Changing an antibody Fv against an ABM domain-containing protein

The target was an ABM domain-containing protein from Alphaproteobacteria.

Target sequence: MTLILAGTIRIAPERLADLRPHLRAQVENTRAEPGCLDYALTEDPLDPGLIRVYEHFESEAALEHHRATPHMAAWRAACAELGVHGRDLQSFDISAYRKI

Starting Fv, with heavy and light chains each numbered sequentially: VH: QVQLVQSGAELKKPGSSVKVSCKASGYFPSYFVINWVKQAPGQGLEWIGRIDSGLGSTHYNQDFKDKATLTVDKSTNTAYMELSSLRSEDTAVYYCARELRQSLVDWGQGTLVTVSS VL: DIQMTQSPSTLSASVGDRVTITCKASENRNFRTSWYQQKPGKAPKLLIYGHSNLHTGVPSRFSGSGSGTDFTLTISSLQPDDFATYYCGQGTNNGWTFGQGTKVEVK

Modelled complex:
Amino acid sequence: MTLILAGTIRIAPERLADLRPHLRAQVENTRAEPGCLDYALTEDPLDPGLIRVYEHFESEAALEHHRATPHMAAWRAACAELGVHGRDLQSFDISAYRKI
Amino acid sequence: QVQLVQSGAELKKPGSSVKVSCKASGYFPSYFVINWVKQAPGQGLEWIGRIDSGLGSTHYNQDFKDKATLTVDKSTNTAYMELSSLRSEDTAVYYCARELRQSLVDWGQGTLVTVSS
Amino acid sequence: DIQMTQSPSTLSASVGDRVTITCKASENRNFRTSWYQQKPGKAPKLLIYGHSNLHTGVPSRFSGSGSGTDFTLTISSLQPDDFATYYCGQGTNNGWTFGQGTKVEVK
Repeated sequence: MTLILAGTIRIAPERLADLRPHLRAQVENTRAEPGCLDYALTEDPLDPGLIRVYEHFESEAALEHHRATPHMAAWRAACAELGVHGRDLQSFDISAYRKI
Repeated sequence: QVQLVQSGAELKKPGSSVKVSCKASGYFPSYFVINWVKQAPGQGLEWIGRIDSGLGSTHYNQDFKDKATLTVDKSTNTAYMELSSLRSEDTAVYYCARELRQSLVDWGQGTLVTVSS
Repeated sequence: DIQMTQSPSTLSASVGDRVTITCKASENRNFRTSWYQQKPGKAPKLLIYGHSNLHTGVPSRFSGSGSGTDFTLTISSLQPDDFATYYCGQGTNNGWTFGQGTKVEVK
């Protein structure tokens, strides 16, 4: 059973340029994790400062590994420094899927 | 443009050890995962293990856990594989490969290790 | 443990042929299945990741497809450069496994 975490985070639009290098680093490093199936932090095209979060991990153990990485610690620190807020994520247990 | 450059071919005697290096050239992300793969003459690909550059966490194929030791030097972006107690069946080309999105996106050129008496 | 069963082991083909290679995984890993090309004396190179995504720089005559546990690599019109050995592979938290390989050779 795989896990999808999906939702949003926010930053003040005027701080968004400072966040972008951290978005790229977090996505790049997380996609290298063996337990990561996909990972995205995507700017919403209509709502400046809204970041759409999509995380797909093969297991709970993979998610626990992700949370303990040095790049996750660096991401948390950058979020605190830049005032990232409004975290609104849900976790979904995926037992099956099909391509449409 | 990432390239993985491996150390040169090795001719070894049974019972000795060898350490193969795998160095990234060009841009390389701060967190990376290197897998090692064995290909014996005329054979397919056999996974040995992997190591990450974060905490140096390793995961080994059970068949290789007493044979291979993986390390990484983050300061030089170089991964290493040491093979111990070499035997004739260890004769193979050994590859390093970088993992991204559960695929092996960059491969080193291979290192031939020959074990003969 | 994931097992990858690849077929055929050897395939004879002519330039211009449509070539199909299949790989069966013991678990559904659509996002984890990838395809590699290897020529003699050279390292493997990635062709397809996530079962169907073409890696940068790979010619569009290569395509991947798959559903559930069954995956296919297709070469729409075989070129002289495509005579090689092909491997499917799957990476998980527990490590990597590869199919046995398919040698595509001149008919």

Every structure and every effect on binding described here was predicted by computer, not measured.

1. We began with light F31->T, in CDR-L1, where the phenylalanine only brushed target L37 and Y97. The variant ranked level with the start and was set aside. Threonine also just grazed the target, so the ring probably contributed little.

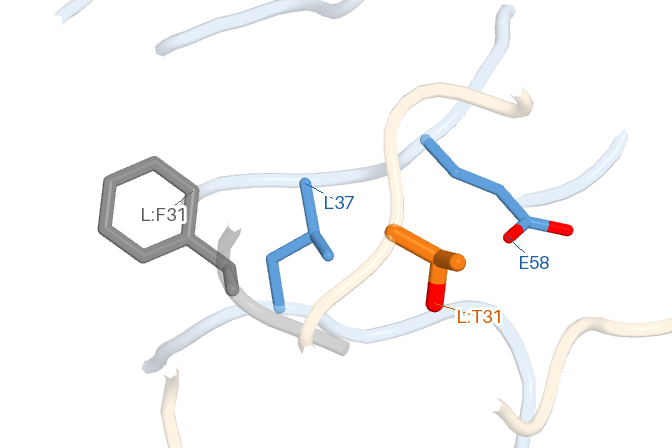
Light F31->T near target L37 and E58, with the old side chain gray, the new one orange and target residues blue. Here and below, any dashes link polar atoms that lie close in one sampled model; only those that persist from model to model count as bonds in the text.

2. Next came light R29->T and T92->Q. R29 had no steady target contact, and T92 lay lightly against target P34 and E58. Computed binding went down, and the pair was dropped. With no reliable pose, the contacts offered no explanation.

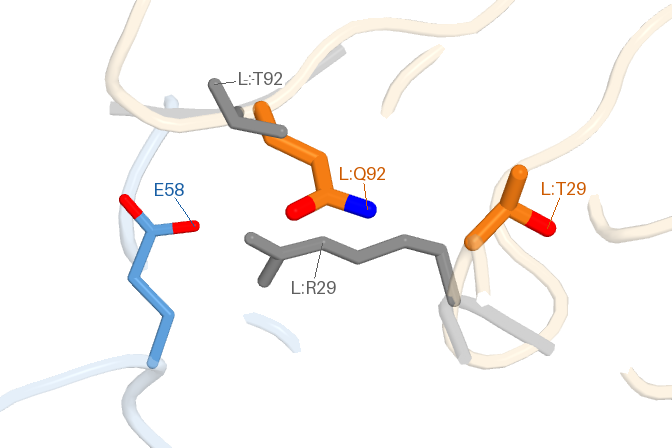
Light T92->Q and R29->T, with target E58.

3. In CDR-H1, heavy P29->L and V33->W replaced residues resting on target E28 and P34, respectively. This variant ranked far worse and could not be placed confidently. Losing proline's rigidity or crowding P34 with tryptophan might have been responsible.

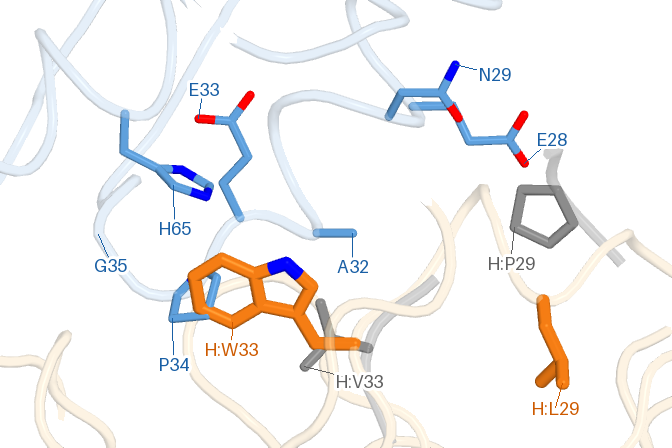
Heavy V33->W and P29->L, overlaid on the earlier pose beside target E28, N29 and P34.

4. Light F31->L revisited the ring that skimmed target L37 and Y97. Computed binding held steady, so we kept the starting design. Leucine only grazed target E58 and Y97, again suggesting a tolerant position.

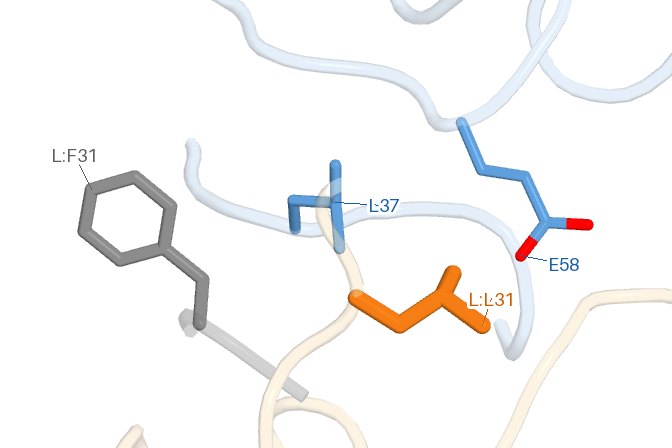
Light F31->L near target L37 and E58, with the old binder overlaid on the new pose.

5. Heavy G54->W came with heavy Q102->I. The glycine had brushed target P70, while the glutamine hydrogen-bonded to target E58 and the P34 backbone. The ranking hardly moved, and neither was kept. Tryptophan covered target A68, T69 and P70, and isoleucine met P34 and L37, but the added packing perhaps only offset the lost hydrogen bonds.

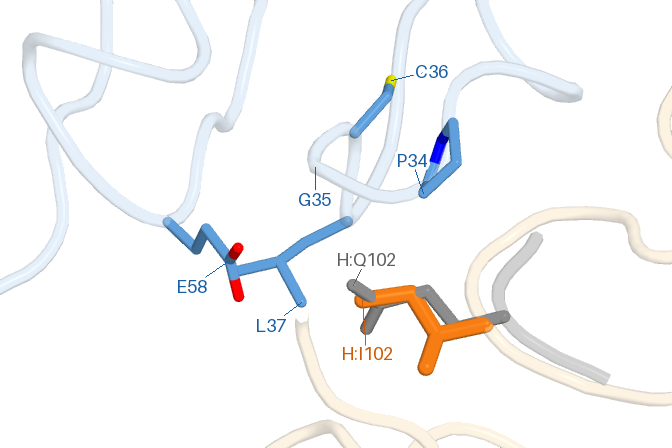
Heavy Q102->I, with target P34, L37 and E58.

6. Light N93->F, in CDR-L3, replaced an asparagine that lay against target E58 and bonded to it through its own backbone. Computed binding went up sharply, making this the best design so far. Phenylalanine kept that bond and settled between target loop residues P34 and G35 and helix residues A61, A62 and H65. Heavy D52 also gained a hydrogen bond to H65. Burying this largely nonpolar patch under a ring was the likely benefit.

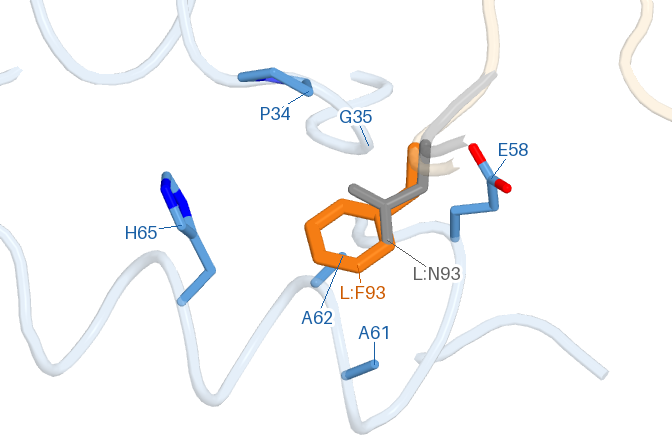
Light N93->F among target P34, G35, E58, A61, A62 and H65.

7. On that background we tried heavy S30->F and G54->P. The serine had hydrogen-bonded to target N29, and the glycine sat at the edge of target P70. The pair was expected neither to help nor to hurt, and was left behind. Both new residues leaned on P70, but heavy D52 and L55 lost their contacts, possibly cancelling any gain.

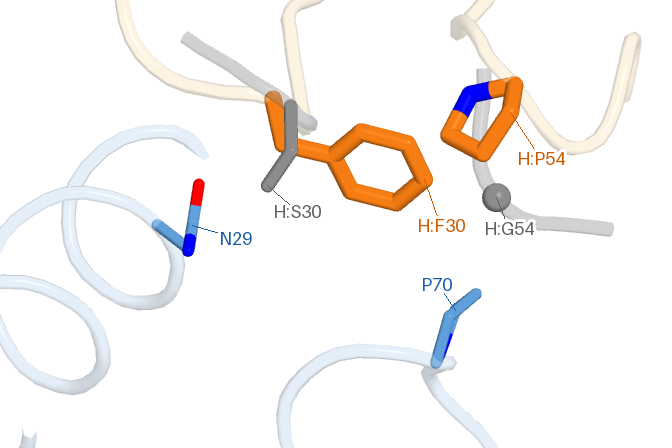
Heavy S30->F and G54->P, with target N29 and P70.

8. Light F93->S exchanged the ring between the target's P34 loop and H65 helix for a small polar group. It ranked worse, so phenylalanine stayed. Serine kept the backbone bond to target E58 and added another hydrogen bond, but left the patch uncovered. Packing apparently mattered more here than extra polar bonding.

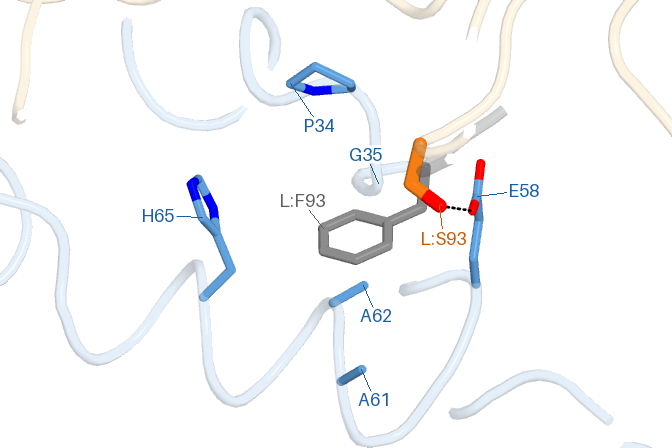
Light F93->S, with target P34, E58, A61, A62 and H65.

9. We then combined heavy L55->I, heavy E99->L and light W96->I. L55 had rested on target A68, E99 had skimmed target A32 and P34, and W96 had no steady contact. The trio was expected to help and became the best design so far. L99 packed against P34, and heavy Q102 bonded to the backbone of target E33 and G35, while I55 loosened on A68 and I96 stayed clear. A hydrocarbon plausibly suited proline better than a carboxylate did, although no change was tested alone.

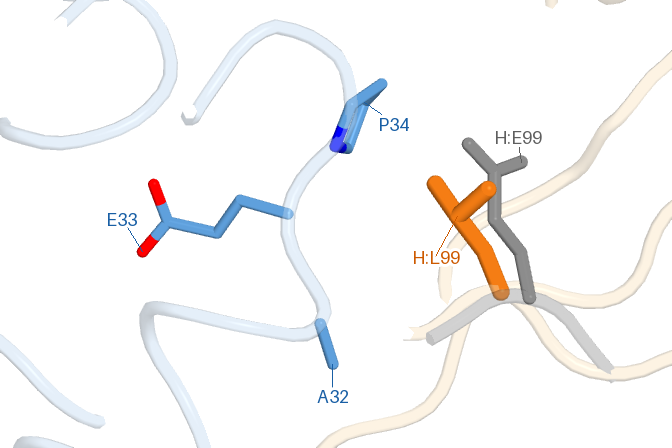
Heavy E99->L beside target A32, E33 and P34.

10. Heavy R101->E was paired with light T92->R. R101 had lain against target R31 despite their like charges, with a hydrogen bond between their backbones; T92 had grazed target P34, G35 and E58. Computed binding went down, and both were discarded. Glutamate kept the backbone bond but lost the packing and formed no salt bridge, and R92 stayed peripheral. That packing may have outweighed the repulsion, or the light change may have been costly.

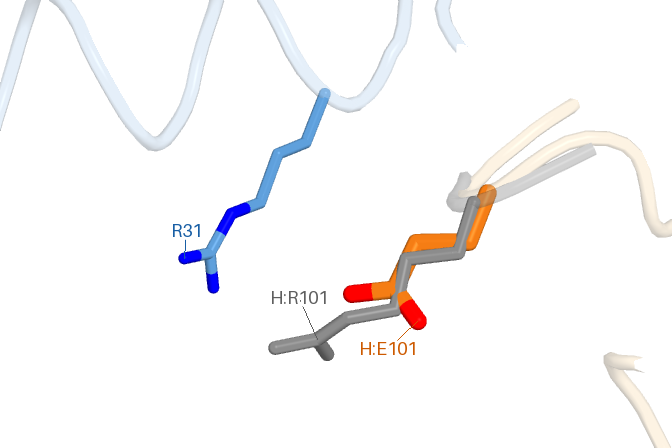
Heavy R101->E, with target R31.

11. This variant carried heavy Y27->N, light H51->L and light F93->Y. Y27 had packed on and hydrogen-bonded to target E28, H51 had no steady partner, and F93 filled the patch between target P34 and H65. It ranked worse and was dropped. Y93 reproduced the ring's contacts, but N27 let go of E28, heavy S30 lost its bond to target N29, and heavy Q102 lost backbone bonds to the target loop. Which change was responsible remained unclear.

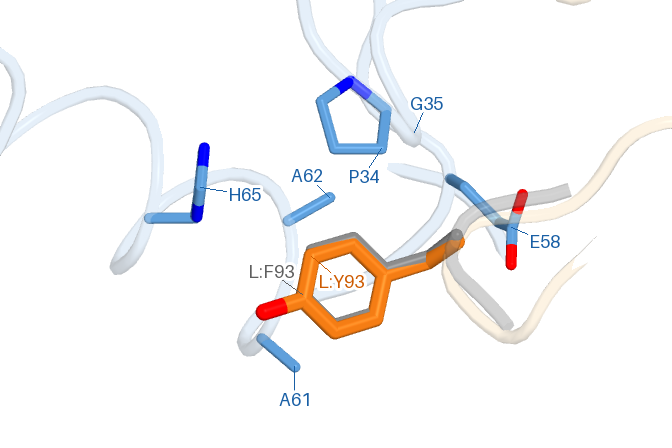
Light F93->Y among target P34, G35, E58, A61, A62 and H65.

12. Heavy F32->Q, heavy V33->T and light F31->H followed. F32 made no steady contact, V33 now only brushed target A32 and P34, and F31 now rested on target E58. Computed binding was about the same, and we kept none. Threonine bonded to the A32 backbone and packed on P34, while histidine eased away from E58. Gains and losses may have balanced.

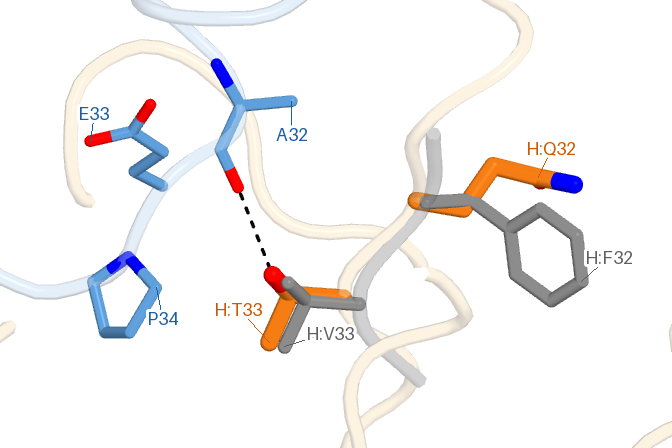
Heavy V33->T and F32->Q near target A32, E33 and P34.

13. Heavy R50->K and L100->T altered an arginine lying on target P34 and a leucine lying on target R31 and A32. The pair was expected to hurt and was not adopted. The pose shifted: lysine still reached P34, but threonine lost A32, and heavy D52 and Q102 lost hydrogen bonds. Threonine was perhaps too short to replace leucine, though lysine could have contributed.

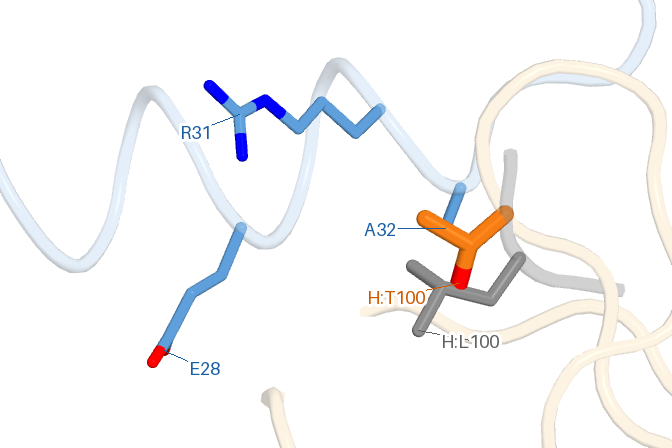
Heavy L100->T, with target E28, R31 and A32.

14. We next made heavy D52->V, S57->A and L100->M. D52 had hydrogen-bonded to target H65, S57 had skimmed it, and L100 covered target R31 and A32. Computed binding went down steeply, ruling out the set. Both CDR-H2 positions lost contact, methionine missed A32, and light F93 slipped off target A61. Since threonine had also missed A32, leucine's shape may have mattered, but the three effects could not be separated.

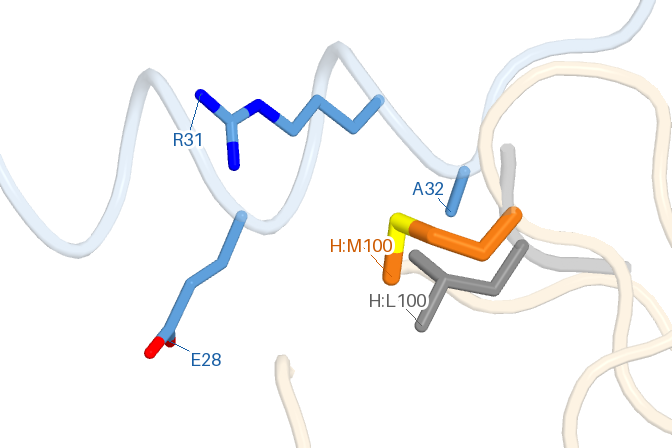
Heavy L100->M, with target E28, R31 and A32.

15. Heavy S30->T, heavy I55->K and light F31->R replaced residues that, respectively, bonded to target N29, grazed A68 and rested on E58. The variant ranked no better and no worse, and was set aside. Threonine kept the bond, lysine reached the A68 backbone, and arginine formed a salt bridge with E58. Such polar contacts may barely repay the water they displace.

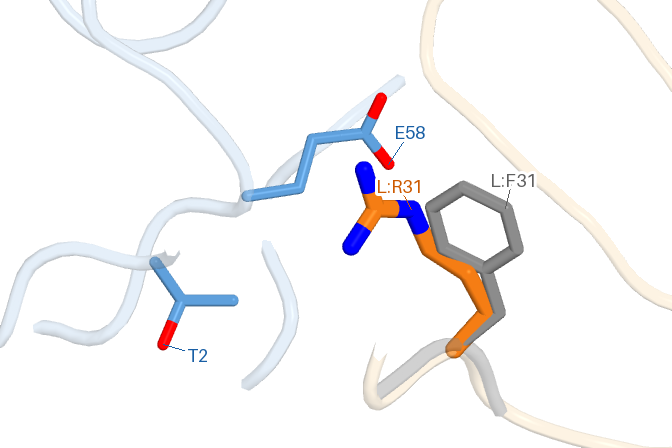
Light F31->R, with target T2 and E58.

16. Light H51->A trimmed a CDR-L2 residue with no steady target contact. Computed binding was essentially unchanged, and histidine stayed. Alanine made no contact either, so this side chain seemed dispensable in that design.

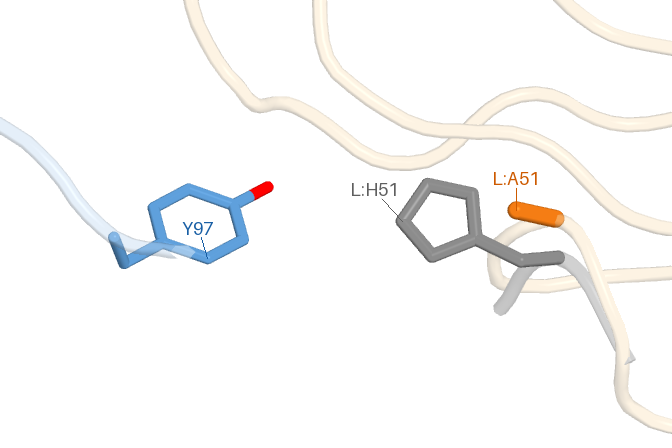
Light H51->A, with target Y97.

17. Heavy Y27->Q came with light G91->S. The tyrosine had packed on and bonded to target E28, and the glycine had brushed target E58. The ranking stayed put, and neither was retained. Both positions lost contact, while heavy S57 gained a bond to target H65. Either the E28 contact was worth little or gains elsewhere covered its loss.

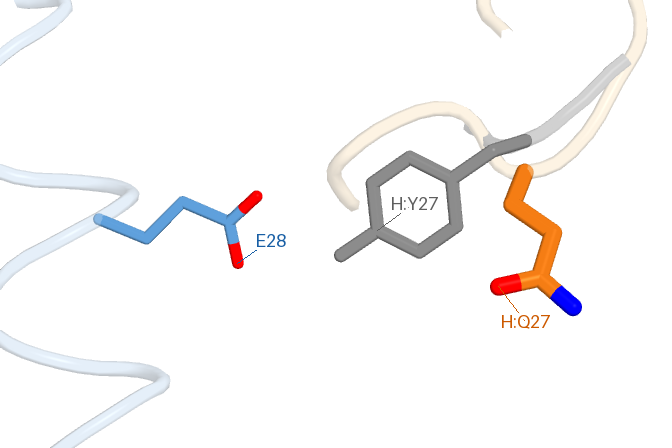
Heavy Y27->Q, with target E28.

18. Heavy V33->T returned, now with light N30->Q. The valine had skimmed target A32 and P34, and the asparagine lay on target T2 and Y97. Computed binding went up, and both were kept. Threonine again bonded to the A32 backbone and packed on P34. The longer glutamine kept its packing and added hydrogen bonds to T2 and the backbone of target I94 and S95. Heavy I55 settled onto target H65, A68 and T69 as heavy D52 lost its bond to H65. Glutamine's reach was a plausible cause, though neither change was isolated.

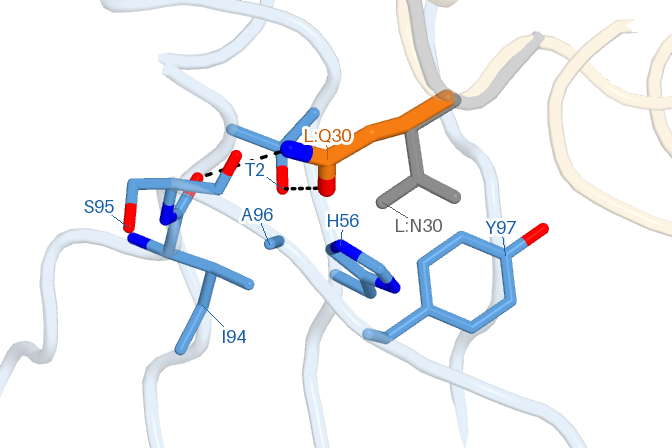
Light N30->Q, with target T2, I94, S95 and Y97.

That variant was the best overall. It carried heavy V33->T, L55->I and E99->L with light N30->Q, N93->F and W96->I, and ranked far better than the start, with a confidently predicted interface.

Final sequence: VH: QVQLVQSGAELKKPGSSVKVSCKASGYFPSYFTINWVKQAPGQGLEWIGRIDSGIGSTHYNQDFKDKATLTVDKSTNTAYMELSSLRSEDTAVYYCARLLRQSLVDWGQGTLVTVSS VL: DIQMTQSPSTLSASVGDRVTITCKASENRQFRTSWYQQKPGKAPKLLIYGHSNLHTGVPSRFSGSGSGTDFTLTISSLQPDDFATYYCGQGTFNGITFGQGTKVEVK

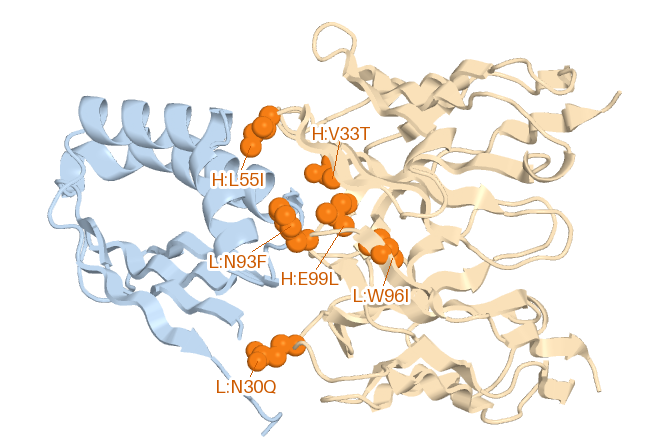
The final complex, with the target pale blue, the binder pale orange and side chains that differ from the start as orange spheres.

So what did this target want? Most clearly, the predictions favored phenylalanine at light 93, filling the patch between target P34 and the A61 to H65 helix; small polar residues there ranked worse. They also favored surrounding P34 with heavy T33, R50 and L99, and bonding to exposed target backbone through heavy T33, heavy Q102 and light Q30, although that evidence came from combined changes. Heavy Y31, never varied, lay across target N29, A32, E33 and H71, while heavy L100 and R101 held target R31.

The predictions argued against replacing heavy L100 or R101, adding bulk at heavy 29 and 33 together, or removing the polar groups at heavy 52 and 57, each judged only in combination. Light 31 tolerated varied side chains, and neither a salt bridge there nor extra packing on target P70 brought a computed gain in the variants that carried them.